The surface this nanobody covers is a patch of helices, strands and loops on a polymerase beta nucleotidyltransferase domain-containing protein from the Bacteroidota/Chlorobiota group. One helix displays aromatic and small hydrophobic side chains, and the neighboring strands offer more hydrophobic surface alongside acidic residues.

Target sequence: MSDPYASYRATMRRRGEQARREQERRRRRARTTARRVAAYLRRTYGADRVVLFGSIAGEEIPLGPRSDIDLAVWGLDAADYFEAVARVQDEAAPFPVDLVRIEQCPESLRNVIQREGREL

Starting nanobody: EVQLLESGGGEVQPGGSLRLSCAASGFTSSNDDMSWYRQAPGKQREWVSTISSGGTTYYAESVKGRFTISRDNAKNTLYLQMSSLRAEDTAVYYCAKFVWRRRGYITDPRTYWGQGTLVTVKP

This is the structural model for those sequences.
């Protein structure tokens, strides 16, 4: 009847569940912010599509304390890009944002975005 | 890790000139685009000018003809020569560097920002 490790195993399960839930909450907050930024890009700059990629888009990549929101955007005019960079930083605060125009994206990254990105 | 440090801000009379500098340090490359942005109190940060890795320059309409962006690759320094300054040019000026970082197989975008330097054009 007595299992000297039962309390230890229960503690480890609880800590594992807390860590998982914390990661889920952080990912949800970042994804909610990313959707707001995507709506802003479509509304303000006429963007056609916005795709979230990188660590926030994935489920298995651990998040750091200041994980970046990585966004790929279609249909953002090159002339508007540098202004949009500033505006998305303001919209996403306190999350850092890396914004890339798909039209200027290196092929290897474009392939990753197409295969693993999350449409917003 | 890239670090950007702006300098050269100060007070100036209308019609005057200032030259801003942005020294880049850390892991940097001369083939990155670099930009100046500014933010006046209570306003959104606005784009001012960009110099591409290939040396092509771009300007916001509000500064075209008055500001000149340049860089010195040997010194790893970005410049903004401002002339014909007006009250509406009063702002904190930030430099930014747009880096393609290699992380294993994947090349990631990253934007680095400086801390800013204040330019005040007196009434």
């Amino acid at each position: 009847m007595s299992d000297p490790y039962a309390s230890y195993r229960a503690t480890m399960r609880r800590r594992g569940e807390q860590a998982r839930r914390e990661q889920e909450r952080r990912r949800r907050r970042a994804r909610t912010t990313a959707r707001r930024v995507a709506a802003y890009l479509r509304r303000t700059y006429g963007a056609d599509r916005v795709v979230l990629f990188g660590s926030i888009a994935g489920e298995e990549i651990p998040l750091g304390p200041r994980s970046d929101i990585d966004l790929a955007v279609w249909g953002l005019d090159a002339a508007d890009y540098f202004e949009a960079v500033a505006r998305v930083q303001d919209e996403a605060a306190p999350f850092p944002v890396d914004l890339v125009r798909i039209e200027q994206c290196p092929e290897s990254l474009r392939n990753v975005i197409q295969r693993e990105g999350r449409e917003l | 890790e890239v670090q950007l440090l702006e300098s050269g801000g100060g007070e100036v009379q209308p019609g005057g000139s200032l030259r801003l500098s942005c020294a880049a340090s850390g892991f940097t490359s001369s083939n990155d685009d670099m930009s100046w942005y500014r933010q006046a109190p209570g306003k959104q940060r606005e784009w001012v000018s960009t110099i591409s890795s290939g040396g092509t320059t771009y300007y916001a309409e509000s500064v075209k003809g008055r500001f000149t962006i340049s860089r010195d690759n040997a010194k790893n320094t970005l410049y903004l020569q401002m002339s014909s300054l007006r009250a509406e040019d009063t702002a904190v000026y930030y430099c930014a560097k747009f880096v393609w970082r290699r992380r294993g197989y994947i090349t990631d975008p990253r934007t680095y920002w400086g801390q800013g330097t204040l330019v005040t054009v007196k009434p």

Every structure and binding outcome here is a computational prediction, not a measurement. Residues are numbered sequentially along each chain, without an antibody numbering scheme.

At the start, the binder's Tyr37, Trp47, Thr50 and Phe98 gather around the target's helical Phe82. In the binder's CDR3 loop, Trp100 and Pro109 lie against target Val100, Arg110 forms a salt bridge with target Asp68, and Thr111 makes a backbone hydrogen bond to target Asp98. Each trial modifies the parent sequence, meaning the best design so far.

Trial 1 pairs Thr50→Leu in CDR2 with Arg110→Lys in CDR3, and the combination is expected to hurt. The variant cannot be placed reliably on the target, so its contacts are unknown. Leucine may crowd target Phe82, or lysine may be a poorer partner for target Asp68 despite keeping the charge.

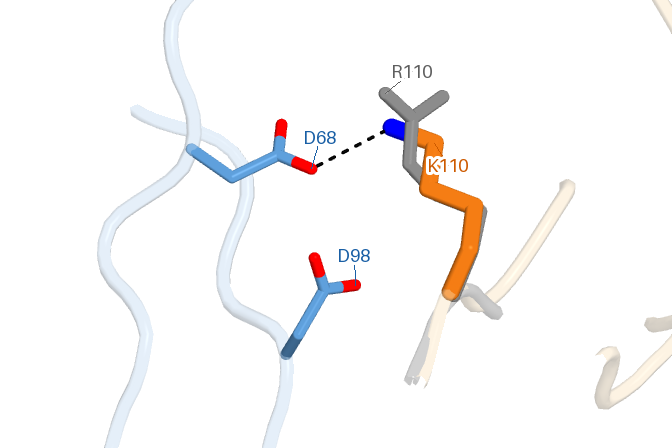
Arg110→Lys near target Asp68 and Asp98, with the old side chain in gray, the new one in orange and target residues in blue. Here and below, any dashes link polar atoms that lie close in one sampled model; the text counts only contacts that most of the models share.

Trial 2, Tyr58→Glu in CDR2, is predicted to bind much more weakly. Tyr58 has no consistent contact with the target in the parent sequence, and the variant has no dependable binding geometry, so contacts do not explain the loss. A negative charge may be unwelcome near the hydrophobic cluster around target Phe82.

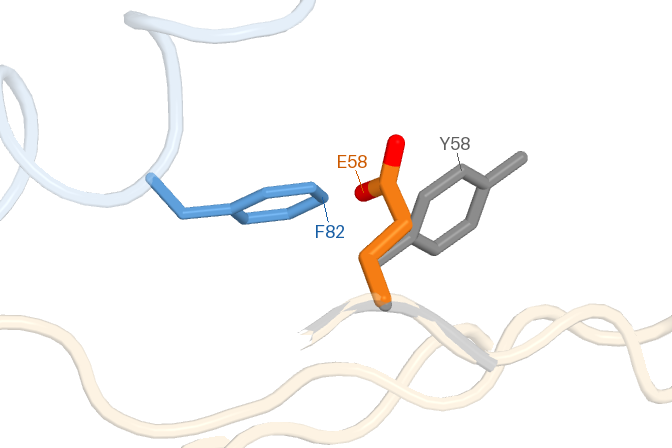
Tyr58→Glu near target Phe82, with the variant laid onto the parent's pose.

In trial 3, Pro109→Asn and Arg110→Asn together are computed to be strongly unfavorable. The proline rests on target Phe53, Val100 and Leu109, while the arginine pairs with target Asp68. Polar, uncharged asparagine seems ill suited to either job, though the new complex is too uncertain to show what is lost.

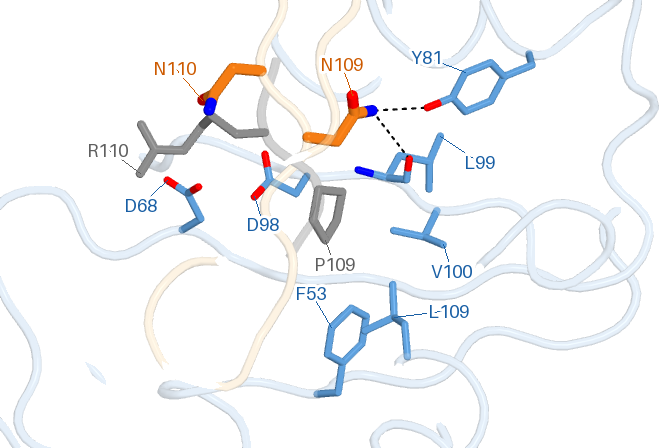
Pro109→Asn and Arg110→Asn with target Phe53, Asp68, Val100 and Leu109.

Trial 4 makes Arg110→His alone, and predicted binding is about unchanged. The salt bridge gives way to hydrogen bonds with target Asp68 and Asp98, and the histidine also leans on the latter. These polar contacts apparently compensate, but with no clear gain the parent sequence keeps arginine.

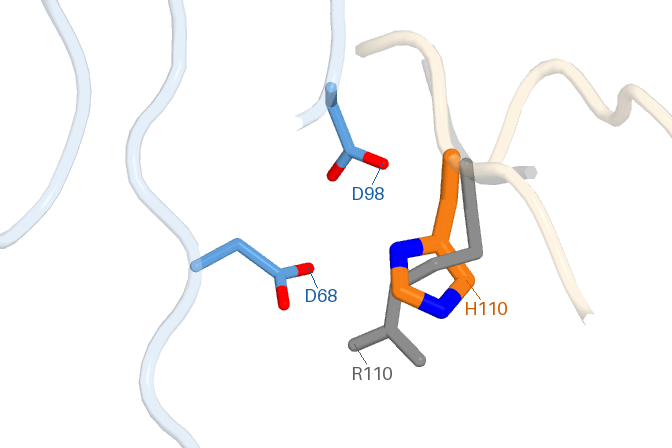
Arg110→His beside target Asp68 and Asp98.

Trial 5 combines Phe98→Arg and Ile106→Val, both in CDR3, and is expected to hurt. In the parent sequence, the phenylalanine touches target Phe82 and Val85, and the isoleucine touches target Val112. No trustworthy arrangement emerges for the variant. Putting a charge against a hydrophobic helix face is a plausible cost, but shortening the isoleucine could also contribute.

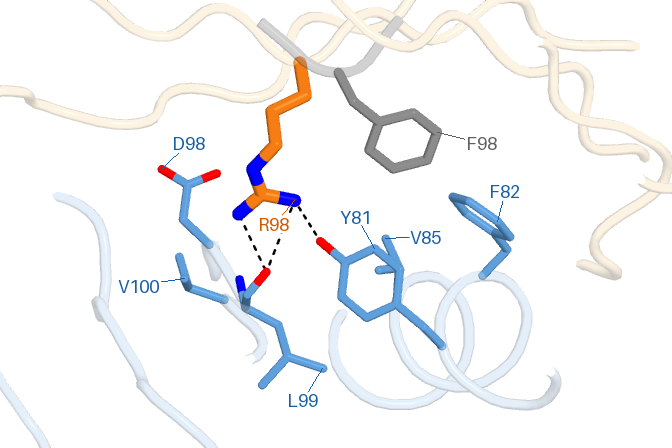
Phe98→Arg with target Tyr81, Phe82 and Val85.

With Thr50→Asp, the nanobody in trial 6 is predicted to bind far more weakly. Threonine sits against target Phe82, and where the aspartate would sit is unresolved. Burying a carboxylate beside that ring would probably strip away its water with little in return.

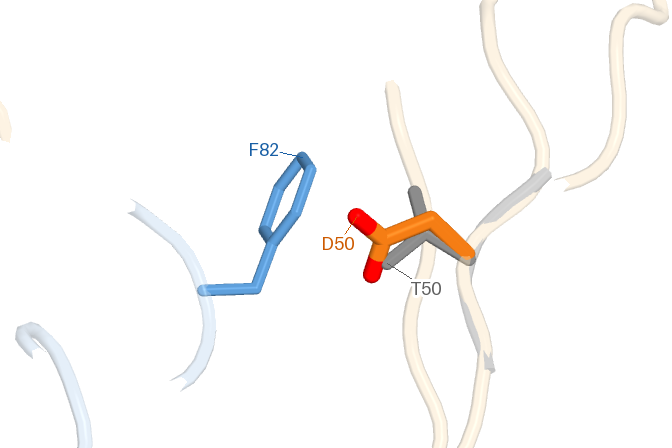
Thr50→Asp beside target Phe82, with the variant superimposed on the parent's pose.

Trial 7 introduces Ser35→Asp in CDR1, which is computed to be highly unfavorable. The serine only grazes target Phe82, and the variant finds no convincing placement. As in trials 2 and 6, an acid has been added near that ring, suggesting that its surroundings tolerate negative charge poorly.

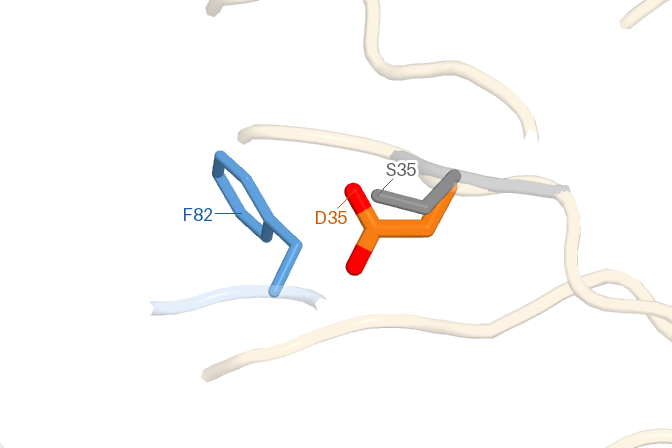
Ser35→Asp near target Phe82, with the variant overlaid on the parent's pose.

In trial 8, Pro109→Leu is expected to help. Leucine keeps the contact with target Val100 but gives up those with target Phe53 and Leu109. Elsewhere, binder Trp47 gains target Ala79 and binder Tyr58 reaches target Ala78 and Phe82, while binder Trp113 loses target Gln89. Replacing rigid proline with a more flexible hydrophobic residue may let the nanobody settle better against the helix. This variant becomes the parent sequence.

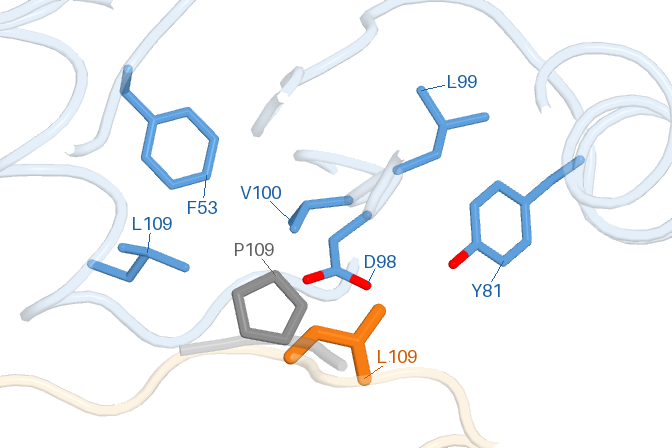
Pro109→Leu among target Phe53, Leu99, Val100 and Leu109.

Trial 9 makes Thr50→Ser, and the result is predicted to bind more tightly. Serine touches target Phe82 just as threonine does, so the contacts offer no clear explanation. Dropping a methyl group while staying neutral may give the ring more room. The substitution is carried forward alongside the binder's Leu109.

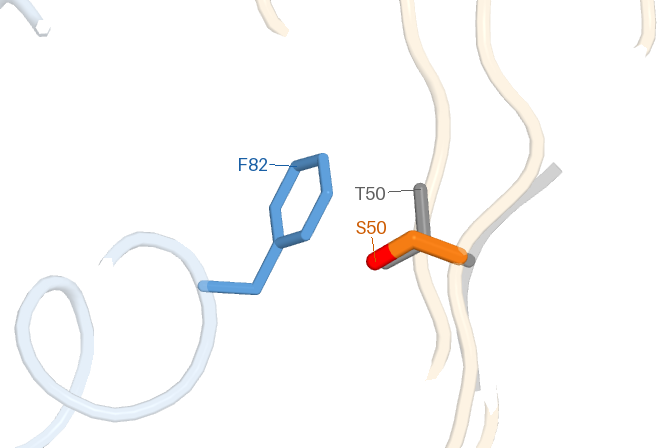
Thr50→Ser next to target Phe82.

Trial 10 couples Asp33→Gly in CDR1 with the reversion Leu109→Pro, a pair expected to hurt considerably. Glycine loses the aspartate's glancing contacts with target Phe82 and Gln104, while proline touches target Phe53 as well as Val100. The binder gains a backbone hydrogen bond to target Asp90, a salt bridge to Asp68 and contact with Gln89. However, its Trp47 leaves target Ala79 and Glu83, and its Tyr58 leaves target Ala78. This looks like a partial undoing of trial 8, although the glycine may share the blame.

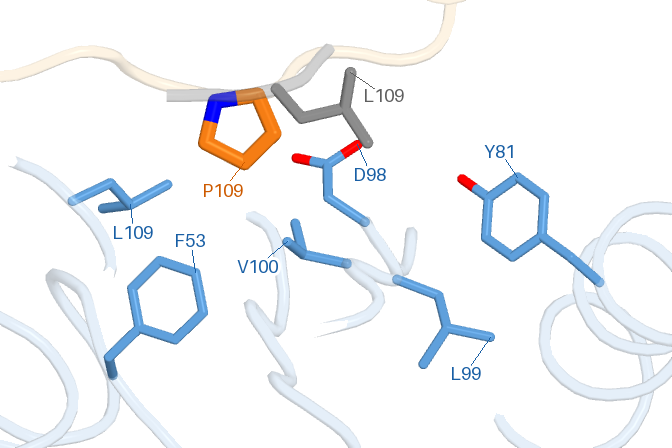
Leu109→Pro with target Phe53, Leu99, Val100 and Leu109.

Thr111→Asn, the CDR3 substitution in trial 11, is computed to be unfavorable. The backbone hydrogen bond to target Asp98 disappears, the nanobody shifts, and asparagine merely brushes target Val85, Val97 and Asp98. Threonine's branched side chain favors extended backbones, so it may hold this stretch in shape for the bond.

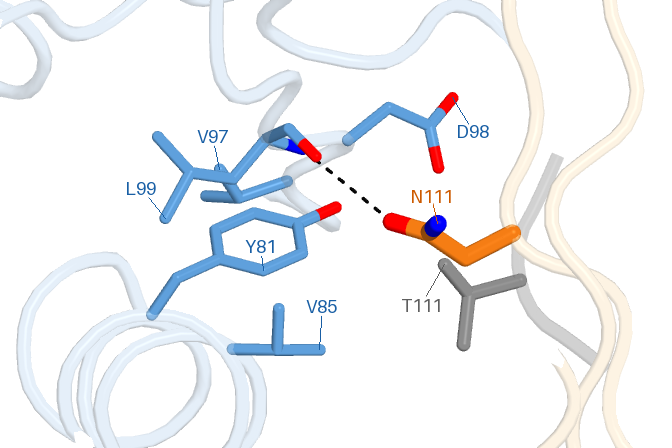
Thr111→Asn near target Val85, Val97 and Asp98.

Trial 12 brings together Ser50→Phe and Phe98→Ile, and much weaker binding is predicted. Both original residues touch target Phe82, with binder Phe98 also meeting target Val85, but the variant's position is uncertain. A bulky ring at binder position 50 could crowd the site, and isoleucine lacks phenylalanine's flat face. The trial cannot separate these effects.

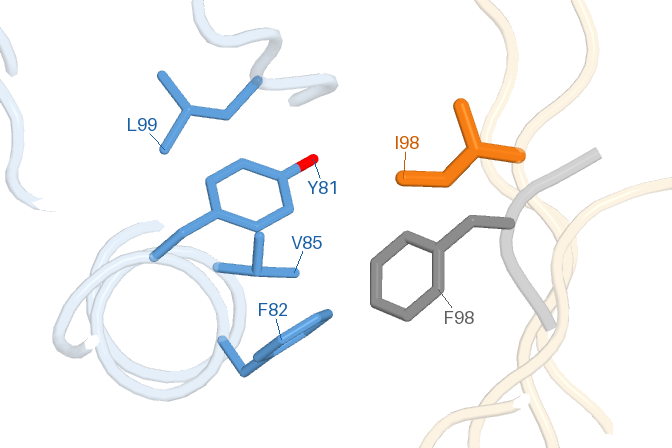
Phe98→Ile with target Tyr81, Phe82, Val85 and Leu99.

In trial 13, Leu109→Thr is expected to hurt. Threonine leaves target Val100, instead touching target Leu109 and hydrogen bonding to target Asp70, while binder Arg110 regains its salt bridge with target Asp68. The added polar contacts apparently do not repay the lost hydrophobic packing, perhaps because they must compete with water.

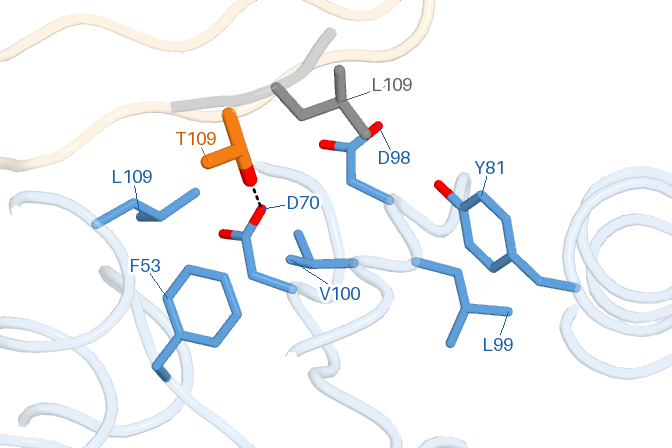
Leu109→Thr among target Asp70, Val100 and Leu109.

Trial 14 makes Phe98→Asn, which is computed to be unfavorable. Asparagine forms a hydrogen bond to target Tyr81 but loses the ring's contacts with target Phe82 and Val85. Here too, a hydrogen bond seems a poor exchange for covering nonpolar surface.

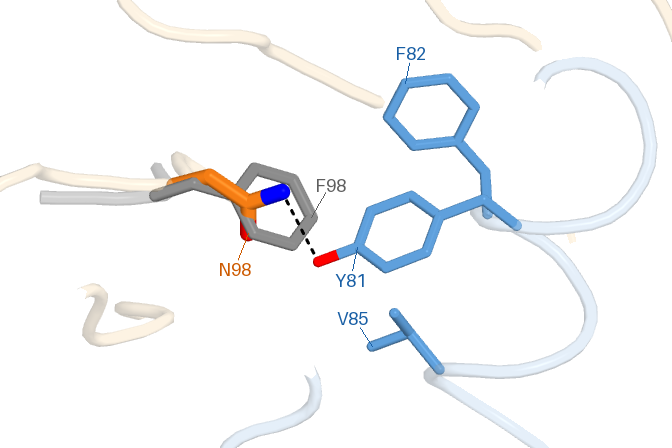
Phe98→Asn beside target Tyr81, Phe82 and Val85.

Trial 15 combines Trp100→Phe and Leu109→Phe in CDR3, and the variant is predicted to bind more tightly. Binder Phe100 keeps the tryptophan's contacts with target Cys105, Pro106 and Leu109 and adds target Val100. Binder Phe109 holds on to that valine and extends to target Leu99. Elsewhere, binder Asp33 gains a hydrogen bond to target Gln104, Tyr37 reaches target Val85, and Arg110 pairs with target Asp68. The rings may cover the hydrophobic strand more fully, though neither can be credited alone. Both are kept.

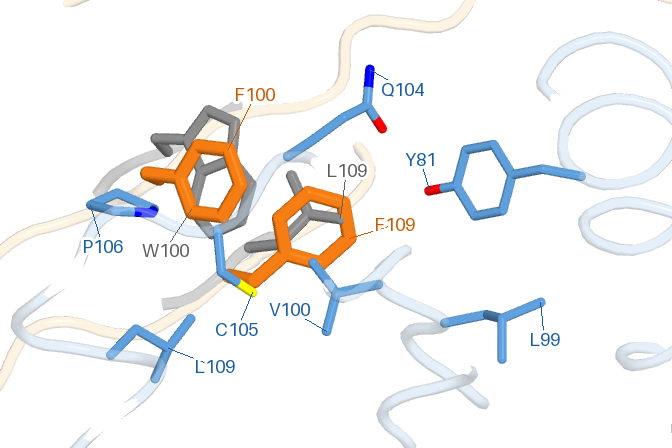
Trp100→Phe and Leu109→Phe with target Leu99, Val100, Cys105, Pro106 and Leu109.

The design from trial 15 is the best overall and is predicted to bind far more tightly than the starting nanobody, with a confidently modelled interface. It differs from the start by Thr50→Ser, Trp100→Phe and Pro109→Phe.

Final sequence: EVQLLESGGGEVQPGGSLRLSCAASGFTSSNDDMSWYRQAPGKQREWVSSISSGGTTYYAESVKGRFTISRDNAKNTLYLQMSSLRAEDTAVYYCAKFVFRRRGYITDFRTYWGQGTLVTVKP

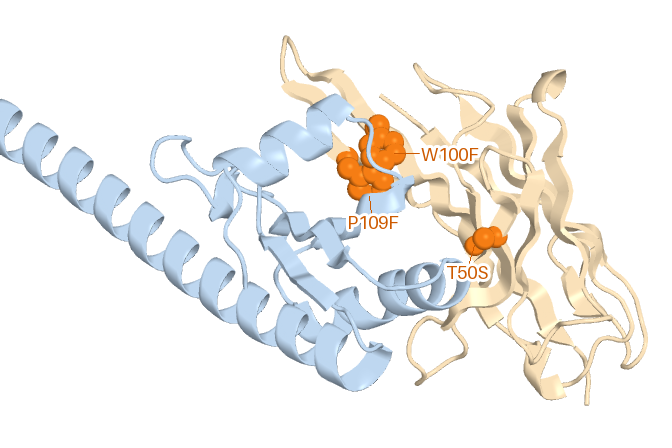
The whole final complex, with the target in pale blue, the binder in pale orange and the side chains that differ from the start as orange spheres.

Against this target, the predictions favor a binder that wraps the helix around target Phe82 and Val85 in aromatic side chains, here Tyr37, Trp47, Tyr58 and Phe98, with a small, neutral serine at position 50. Over target Leu99, Val100 and the nearby loop, they favor hydrophobic CDR3 residues: leucine outperforms proline or threonine at binder position 109, and phenylalanines at both 100 and 109 do best. At the acidic edge formed by target Asp68 and Asp98, arginine and histidine serve about equally at binder position 110, while threonine at 111 preserves the backbone hydrogen bond.

The substitutions to avoid, by these predictions, are acids at binder positions 35, 50 and 58, asparagine at 111, and polar residues that trade packing for a hydrogen bond at 98 or 109. Bulk at position 50 also looks risky, although it appears only alongside other substitutions.